Designing an antibody Fv against glutaredoxin

The target is glutaredoxin from Candidatus Lokiarchaeota: MYEDIDFIEEDGKIATNELTVFALSTCGFCRRGLNFLRENEVKFRYVYVDKIDIEKKSKIKESLKKKFNRRVAFPFLVCNDEKAIVGFVKSDWEEICGL

The starting Fv, with each chain numbered sequentially: VH: QVQLPESGPRLVKPSETLSLTCSVSGESISSSSAVYTWIRQHPGKGLEWIGNIYSNGTTEYSPSLKTRLTISIDTSKNQFYLRLNSATAADTAVYYCARDNHVTLRVEANEPPEIVWGQGTTVTVSS VL: DIVMTQSPLSLPVTPGEPASISCRSSQSVLDDFGTVDYDWYLQKPGQSPQLLIYLDDRRLSGVPDRFSGSGSGTYFTLKISRVEAEDVGVYYCMQDGPGTYTFGQGTKVEIK

Folding the sequences together gives this model.
Amino acid sequence: MYEDIDFIEEDGKIATNELTVFALSTCGFCRRGLNFLRENEVKFRYVYVDKIDIEKKSKIKESLKKKFNRRVAFPFLVCNDEKAIVGFVKSDWEEICGL
Amino acid sequence: QVQLPESGPRLVKPSETLSLTCSVSGESISSSSAVYTWIRQHPGKGLEWIGNIYSNGTTEYSPSLKTRLTISIDTSKNQFYLRLNSATAADTAVYYCARDNHVTLRVEANEPPEIVWGQGTTVTVSS
Amino acid sequence: DIVMTQSPLSLPVTPGEPASISCRSSQSVLDDFGTVDYDWYLQKPGQSPQLLIYLDDRRLSGVPDRFSGSGSGTYFTLKISRVEAEDVGVYYCMQDGPGTYTFGQGTKVEIK
Repeated sequence: MYEDIDFIEEDGKIATNELTVFALSTCGFCRRGLNFLRENEVKFRYVYVDKIDIEKKSKIKESLKKKFNRRVAFPFLVCNDEKAIVGFVKSDWEEICGL
Repeated sequence: QVQLPESGPRLVKPSETLSLTCSVSGESISSSSAVYTWIRQHPGKGLEWIGNIYSNGTTEYSPSLKTRLTISIDTSKNQFYLRLNSATAADTAVYYCARDNHVTLRVEANEPPEIVWGQGTTVTVSS
Repeated sequence: DIVMTQSPLSLPVTPGEPASISCRSSQSVLDDFGTVDYDWYLQKPGQSPQLLIYLDDRRLSGVPDRFSGSGSGTYFTLKISRVEAEDVGVYYCMQDGPGTYTFGQGTKVEIK
């Protein structure tokens, strides 16, 4: 789905699900979400969409819109390419991580 | 099926607080990923978005109303509320509540959005 | 801040004929991807508004395929390929942007 994107991989002991975070480098809630995953030793990958070229950024938006039929906002957490959580909502992120 | 009856006083005096309740049935607000919304329609005019509230209590307010506006939620009663302070005749409108999972915190792949509106309630601000 | 201008404001139609409604924003409130999306609502006489089209061109479940949305940037269009009597009402566009929702003033569609 995101074949052109150089995701940053972060290892962790908790790898129940395949987690991908779409984020902005200037976003406080994005930092909170990424730090939440790090602090709980959850395996995930992420990309800062404001740090990639506009063509790749547009492809990401259209792929997520097509897949989830929703407005995309950040952080956007995708689980197993089947579920997504829009925004950092601690209780939802805990549930999706198996915590 | 989700239903969203609006309730509250239909006549409000100028300078008083306009207060409405949206009662949600057919789902639990506390477990919902949907957005709960207030929208109004002035006599002979179009629709105006007032604001949103999420199950976690997060709100988004129309900039034009923000200074007078409070939207709140009570998950134990399965209700959400509109409070608009310092009412004027310009606040006379039909008020709708809505449940909108077209903008949502949790979503599954290929899940179509769903929007449910209340019937609307007319509020008149007059002496 | 944002003004959403619909054209026309009144649209008398003959059943079976096409109809087209345009919506233009005075400025784009760009999302974090540098784009903006529009929704279309219909309010039939005596009813609550209903969503027809979301994310520019996607029909809500149950909306007939004679309705189509298109556009980009600050200019969006709703088309009805063959107007039917049940299509009368007021059509609203809405800019679906981050932290703001702005409706157009509405287009009243009625039978000639």

Every structure and binding outcome here is a computed prediction, and none comes from an experiment.

1. Heavy Ser33 has no steady contact with the target. Does changing heavy serine 33 to arginine disrupt association? No, predicted association is essentially unaffected. The arginine forms a salt bridge with target Asp92, but heavy Arg106 stops packing there and heavy Glu111 loses its bridge to target Arg70, so the effects may cancel. The starting Fv remains the working design.

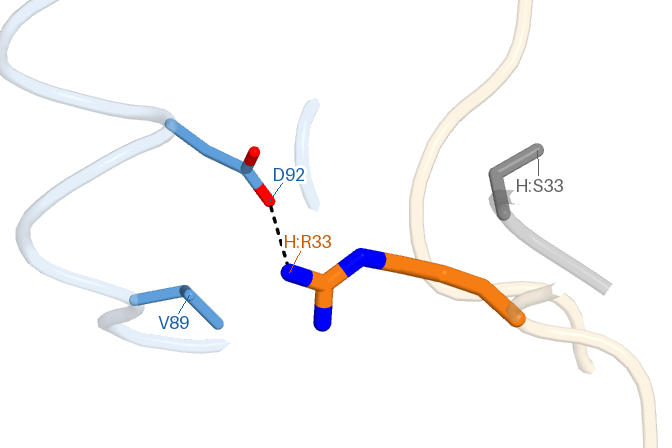
Heavy serine 33 (gray) to arginine (orange), with target Val89 and Asp92 (blue). Each close-up shows one of several predicted models, with close polar atoms joined by dashes; a bond that most other predictions lack is treated as absent in the text.

2. Heavy Arg106 forms a salt bridge with target Asp92, as does heavy Glu111 with target Arg70. Is a variant with heavy arginine 106 to lysine and heavy glutamate 111 to aspartate a tighter or looser binder? Neither; computed affinity roughly matches the working design, which stands. Both bridges survive, presumably because both charges do.

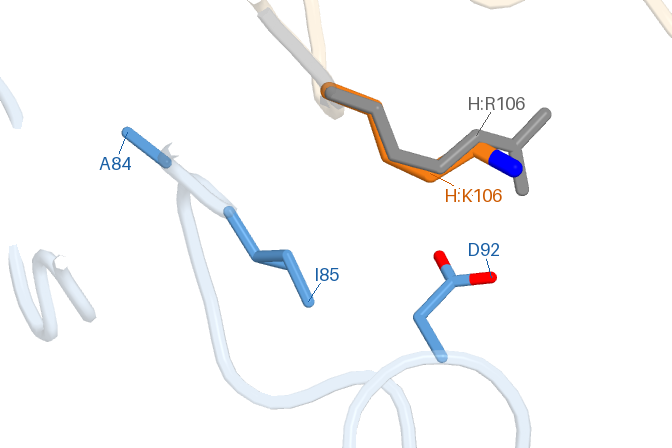
Heavy arginine 106 to lysine, with target Ala84, Ile85 and Asp92.

3. Heavy Glu108 rests against target Lys83. Would heavy glutamate 108 to aspartate make a stronger or weaker binder? Neither; predicted binding is comparable, and glutamate stays. Aspartate makes the same contact, suggesting that the extra length matters little.

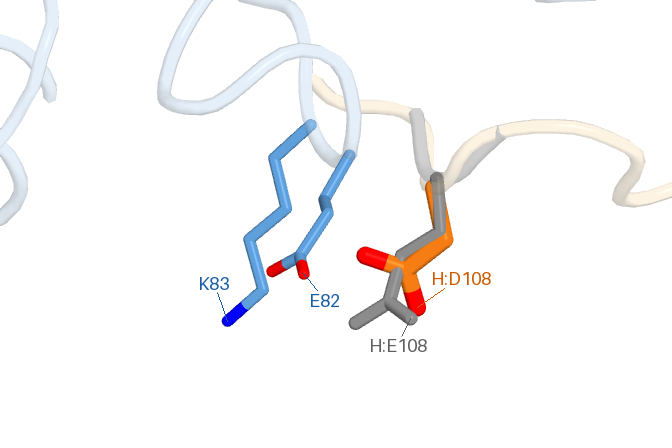
Heavy glutamate 108 to aspartate, with target Glu82 and Lys83.

4. Heavy Leu105 touches target Val89 and shares a backbone hydrogen bond with target Val86, while light Tyr54 lies against target Asn69. Assume heavy leucine 105 to methionine and light tyrosine 54 to phenylalanine. Is binding predicted to drop? Yes, steeply. No reliable bound structure emerges, so contacts cannot explain the loss or separate the substitutions.

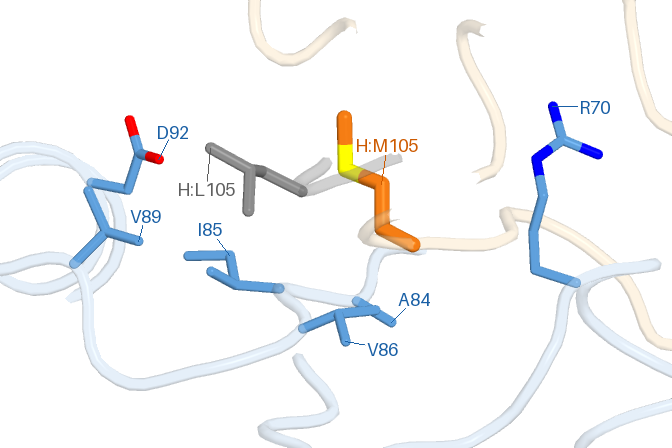
Heavy leucine 105 to methionine, overlaid on the earlier pose near target Val86 and Val89.

5. Light Leu55 contacts target Lys65, Asn69, Arg70 and Arg71, and heavy Leu105 meets target Val86 and Val89. With heavy leucine 105 to glutamate and light leucine 55 to valine, would binding get stronger? No, it is predicted to weaken greatly. The bound arrangement is uncertain, though a charge beside nonpolar Val89 or a shorter reach from light position 55 could be costly.

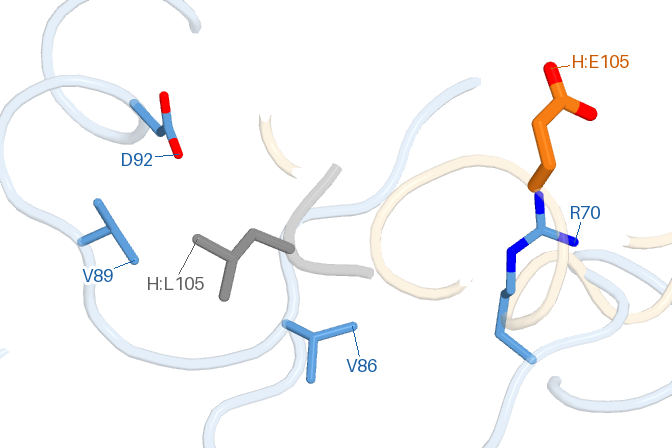
Heavy leucine 105 to glutamate, overlaid on the earlier pose near target Val86, Val89 and Asp92.

6. Heavy Ser33 lacks a steady partner, heavy Thr104 grazes target Arg70 and Val86, and light Thr35 hydrogen-bonds to target Lys61. Do heavy serine 33 to arginine, heavy threonine 104 to glycine and light threonine 35 to aspartate disrupt association? No, predicted association is strongly promoted, and this becomes the working design. Light Asp35 forms a salt bridge with target Lys61 and a backbone hydrogen bond to target Arg71. Heavy Gly104 bonds through its backbone to target Arg70, which lets go of heavy Asn101 and Glu111. Heavy Arg33 finds no lasting contact. Charge pairing and glycine's flexibility may both help, but neither is tested alone.

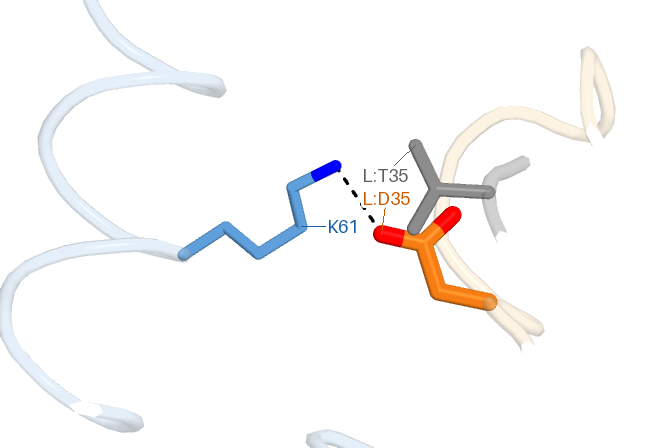
Light threonine 35 to aspartate beside target Lys61, with the old binder overlaid on the new pose.

7. Heavy Arg106 now leans on target Asp92, and light Phe33 on target Leu24. Is a variant with heavy arginine 106 to histidine and light phenylalanine 33 to threonine tighter or looser than the working design? Much looser, by prediction. The histidine touches target Ile85 and hydrogen-bonds to Asp92, while the threonine pairs backbones with target Phe74. These contacts may not repay the loss of a positive charge and a large hydrophobic ring.

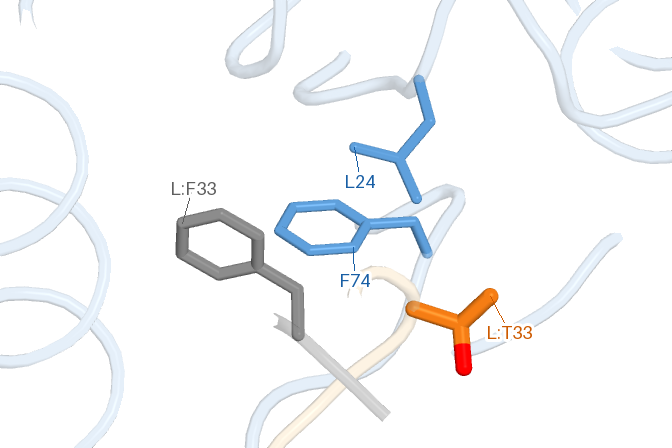
Light phenylalanine 33 to threonine near target Leu24 and Phe74, with the old binder overlaid.

8. Heavy Val107 nestles among target Phe68, Arg70 and Ala84, pairing backbones with Ala84. Would heavy valine 107 to alanine give a stronger or weaker binder? A far weaker one is predicted. The variant cannot be placed reliably on the target; removing two methyl groups probably leaves an important hydrophobic contact underfilled.

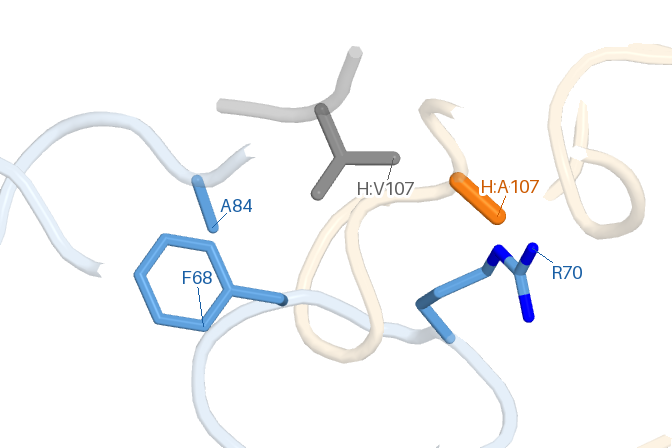
Heavy valine 107 to alanine, overlaid on the earlier pose among target Phe68, Arg70 and Ala84.

9. Heavy Ala109 sits against target Lys67, Phe68 and Glu82, and light Phe33 against target Leu24. Assume heavy alanine 109 to arginine and light phenylalanine 33 to leucine. Is binding predicted to drop? Yes, sharply. The arginine gains a salt bridge with target Asp81 but approaches positive Lys67, while the leucine only brushes target Leu24 and Phe74. Repulsion, poorer packing or both may be responsible.

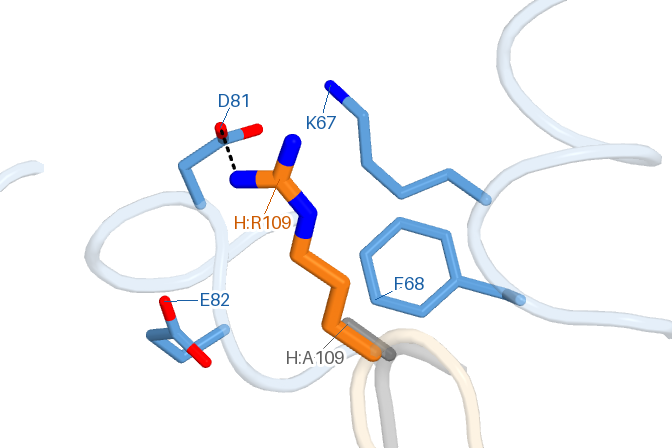
Heavy alanine 109 to arginine, with target Lys67, Phe68, Asp81 and Glu82.

10. Heavy Pro112 skims target Asn69, light Asp32 skims target Lys57, and light Asp35 bonds to target Lys61 and Arg71. Would heavy proline 112 to histidine, light aspartate 32 to glutamate and light aspartate 35 to tyrosine strengthen binding? No, modelled binding weakens greatly. The histidine remains peripheral, the glutamate reaches target Leu24 and Lys57, and the tyrosine hydrogen-bonds to target Lys61 and Glu62. Losing the salt bridge from light position 35 may matter, although light Asp31 gains one to Lys61.

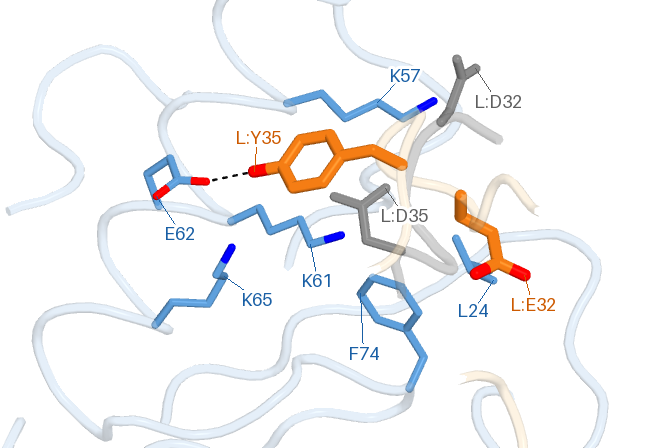
Light aspartate 35 to tyrosine and aspartate 32 to glutamate near target Leu24, Lys57, Lys61 and Glu62, with the old binder overlaid.

11. Light Asp56 forms a salt bridge with target Lys65. Does light aspartate 56 to leucine disrupt association? Yes, predicted association is severely disrupted. Leucine finds no steady partner, and several other contacts rearrange. The lost charge pair is the likeliest cause.

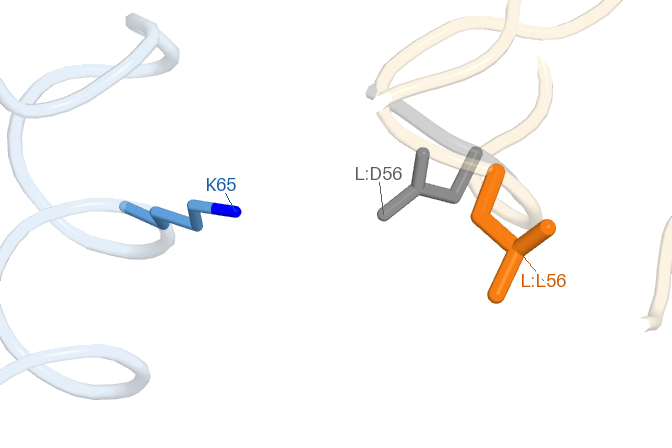
Light aspartate 56 to leucine, with target Lys65.

12. In the working design, heavy Leu105 holds only its backbone hydrogen bond with target Val86. Is the heavy leucine 105 to phenylalanine variant a tighter or looser binder? Tighter, as computed, and it becomes the working design. The backbone bond persists and the ring settles against target Val89, suggesting better coverage of this nonpolar spot. Light Tyr54 also gains a hydrogen bond to target Asn69, while light Phe33 leaves target Leu24.

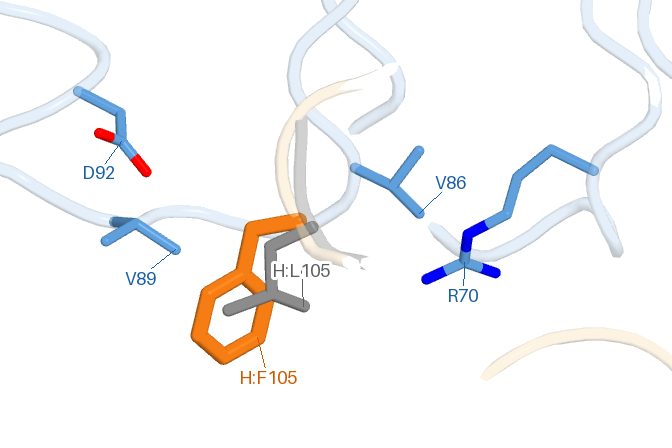
Heavy leucine 105 to phenylalanine, with target Arg70, Val86, Val89 and Asp92.

13. Heavy Val107 contacts target Phe68, Arg70 and Ala84, heavy Asn110 pairs backbones with target Lys67, and light Gly34 has no regular partner. Would heavy valine 107 to isoleucine, heavy asparagine 110 to glutamate and light glycine 34 to glutamate make a stronger or weaker binder? Much weaker, by prediction. The backbone bonds remain, but the isoleucine no longer packs against Ala84, and light Glu34 merely grazes target Ala73 and Phe74. A poorer fit or lost glycine flexibility could contribute; the contacts do not settle it.

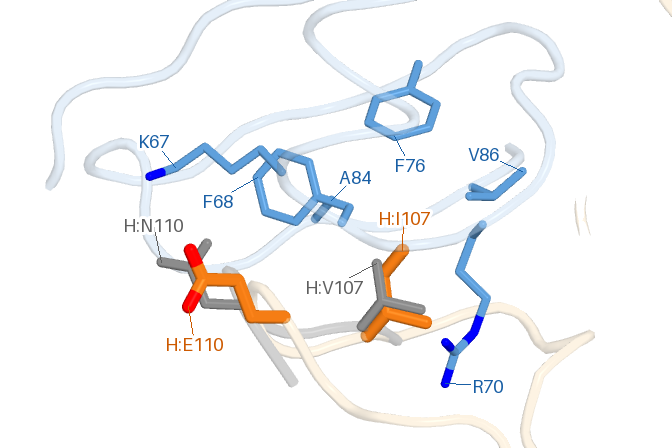
Heavy valine 107 to isoleucine and asparagine 110 to glutamate, with target Lys67, Phe68, Arg70 and Ala84.

14. The backbone of heavy Gly104 bonds to target Arg70, and light Leu55 lies along target Asn69, Arg70 and Arg71. Assume heavy glycine 104 to leucine and light leucine 55 to tyrosine. Is binding predicted to drop? Yes, by a wide margin. The tyrosine adds hydrogen bonds to the target backbone, but heavy positions 103 and 104 both lose theirs to Arg70. Bulk at either substituted site may disturb the fit around this target loop.

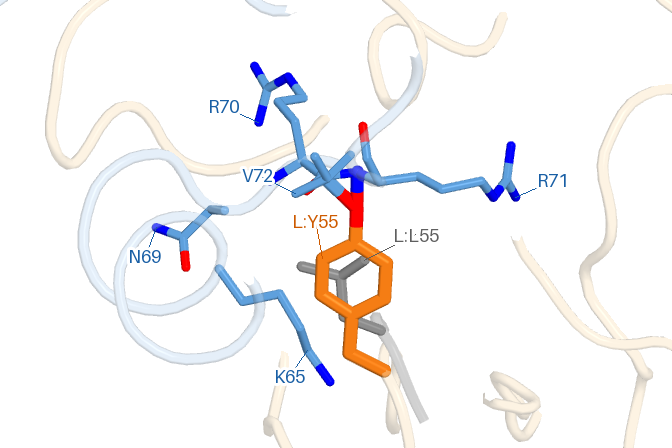
Light leucine 55 to tyrosine, with target Lys65, Asn69, Arg70 and Arg71.

15. Heavy Val103 bonds through its backbone to target Arg70, and light Asp32 scarcely reaches target Leu24 and Cys27. With heavy valine 103 to serine and light aspartate 32 to proline, would binding get stronger? Yes, it is predicted to strengthen, and both substitutions are kept. The serine retains the backbone bond and the proline makes no steady contact, so the contacts leave the gain unexplained.

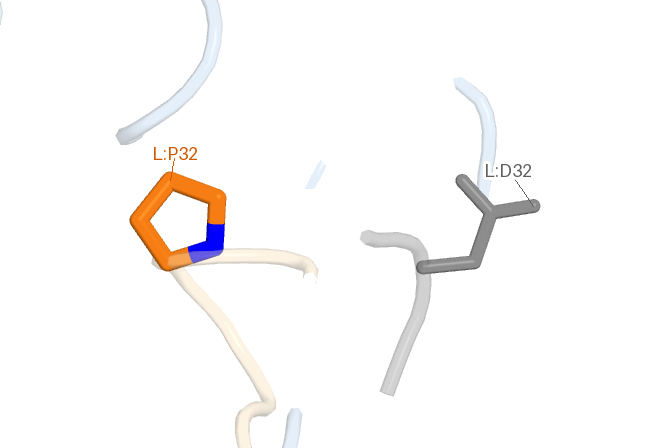
Light aspartate 32 to proline, with the old binder overlaid on the new pose.

Variant 15 is the best design, predicted to bind far more strongly than the start. It carries heavy Arg33, Ser103, Gly104 and Phe105 with light Pro32 and Asp35: VH: QVQLPESGPRLVKPSETLSLTCSVSGESISSSRAVYTWIRQHPGKGLEWIGNIYSNGTTEYSPSLKTRLTISIDTSKNQFYLRLNSATAADTAVYYCARDNHSGFRVEANEPPEIVWGQGTTVTVSS VL: DIVMTQSPLSLPVTPGEPASISCRSSQSVLDPFGDVDYDWYLQKPGQSPQLLIYLDDRRLSGVPDRFSGSGSGTYFTLKISRVEAEDVGVYYCMQDGPGTYTFGQGTKVEIK

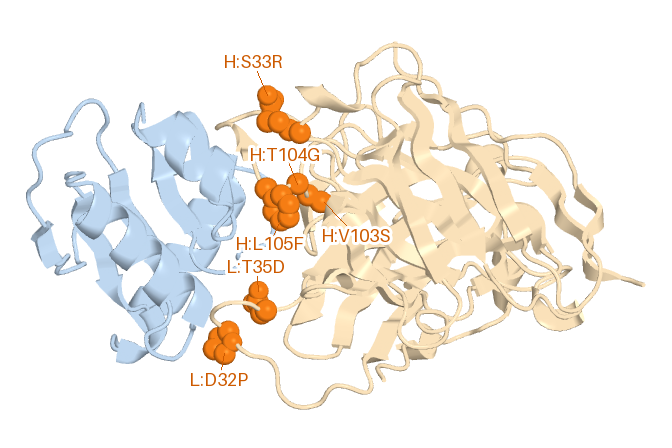
The final complex, with the target pale blue, the binder pale orange and the substituted side chains as orange spheres.

The predictions favor a heavy CDR3 loop that hydrogen-bonds through its backbone to target Lys67, Arg70, Glu82, Ala84 and Val86. On that loop they prefer phenylalanine at 105 against target Val89 and valine at 107 against target Phe68 and Ala84. Small residues at heavy 104 and 109 and a positive charge at heavy 106 also appear suitable, though that evidence comes from combined substitutions.

From the light chain, they favor acidic residues at 35 and 56 facing target Lys61 and Lys65, with the clearest evidence at 56, and probably phenylalanine at 33 and leucine at 55. They argue against shrinking heavy Val107, replacing the charge at light 56 with a hydrophobe, or adding bulk around target Arg70 and Lys67, even when new contacts form.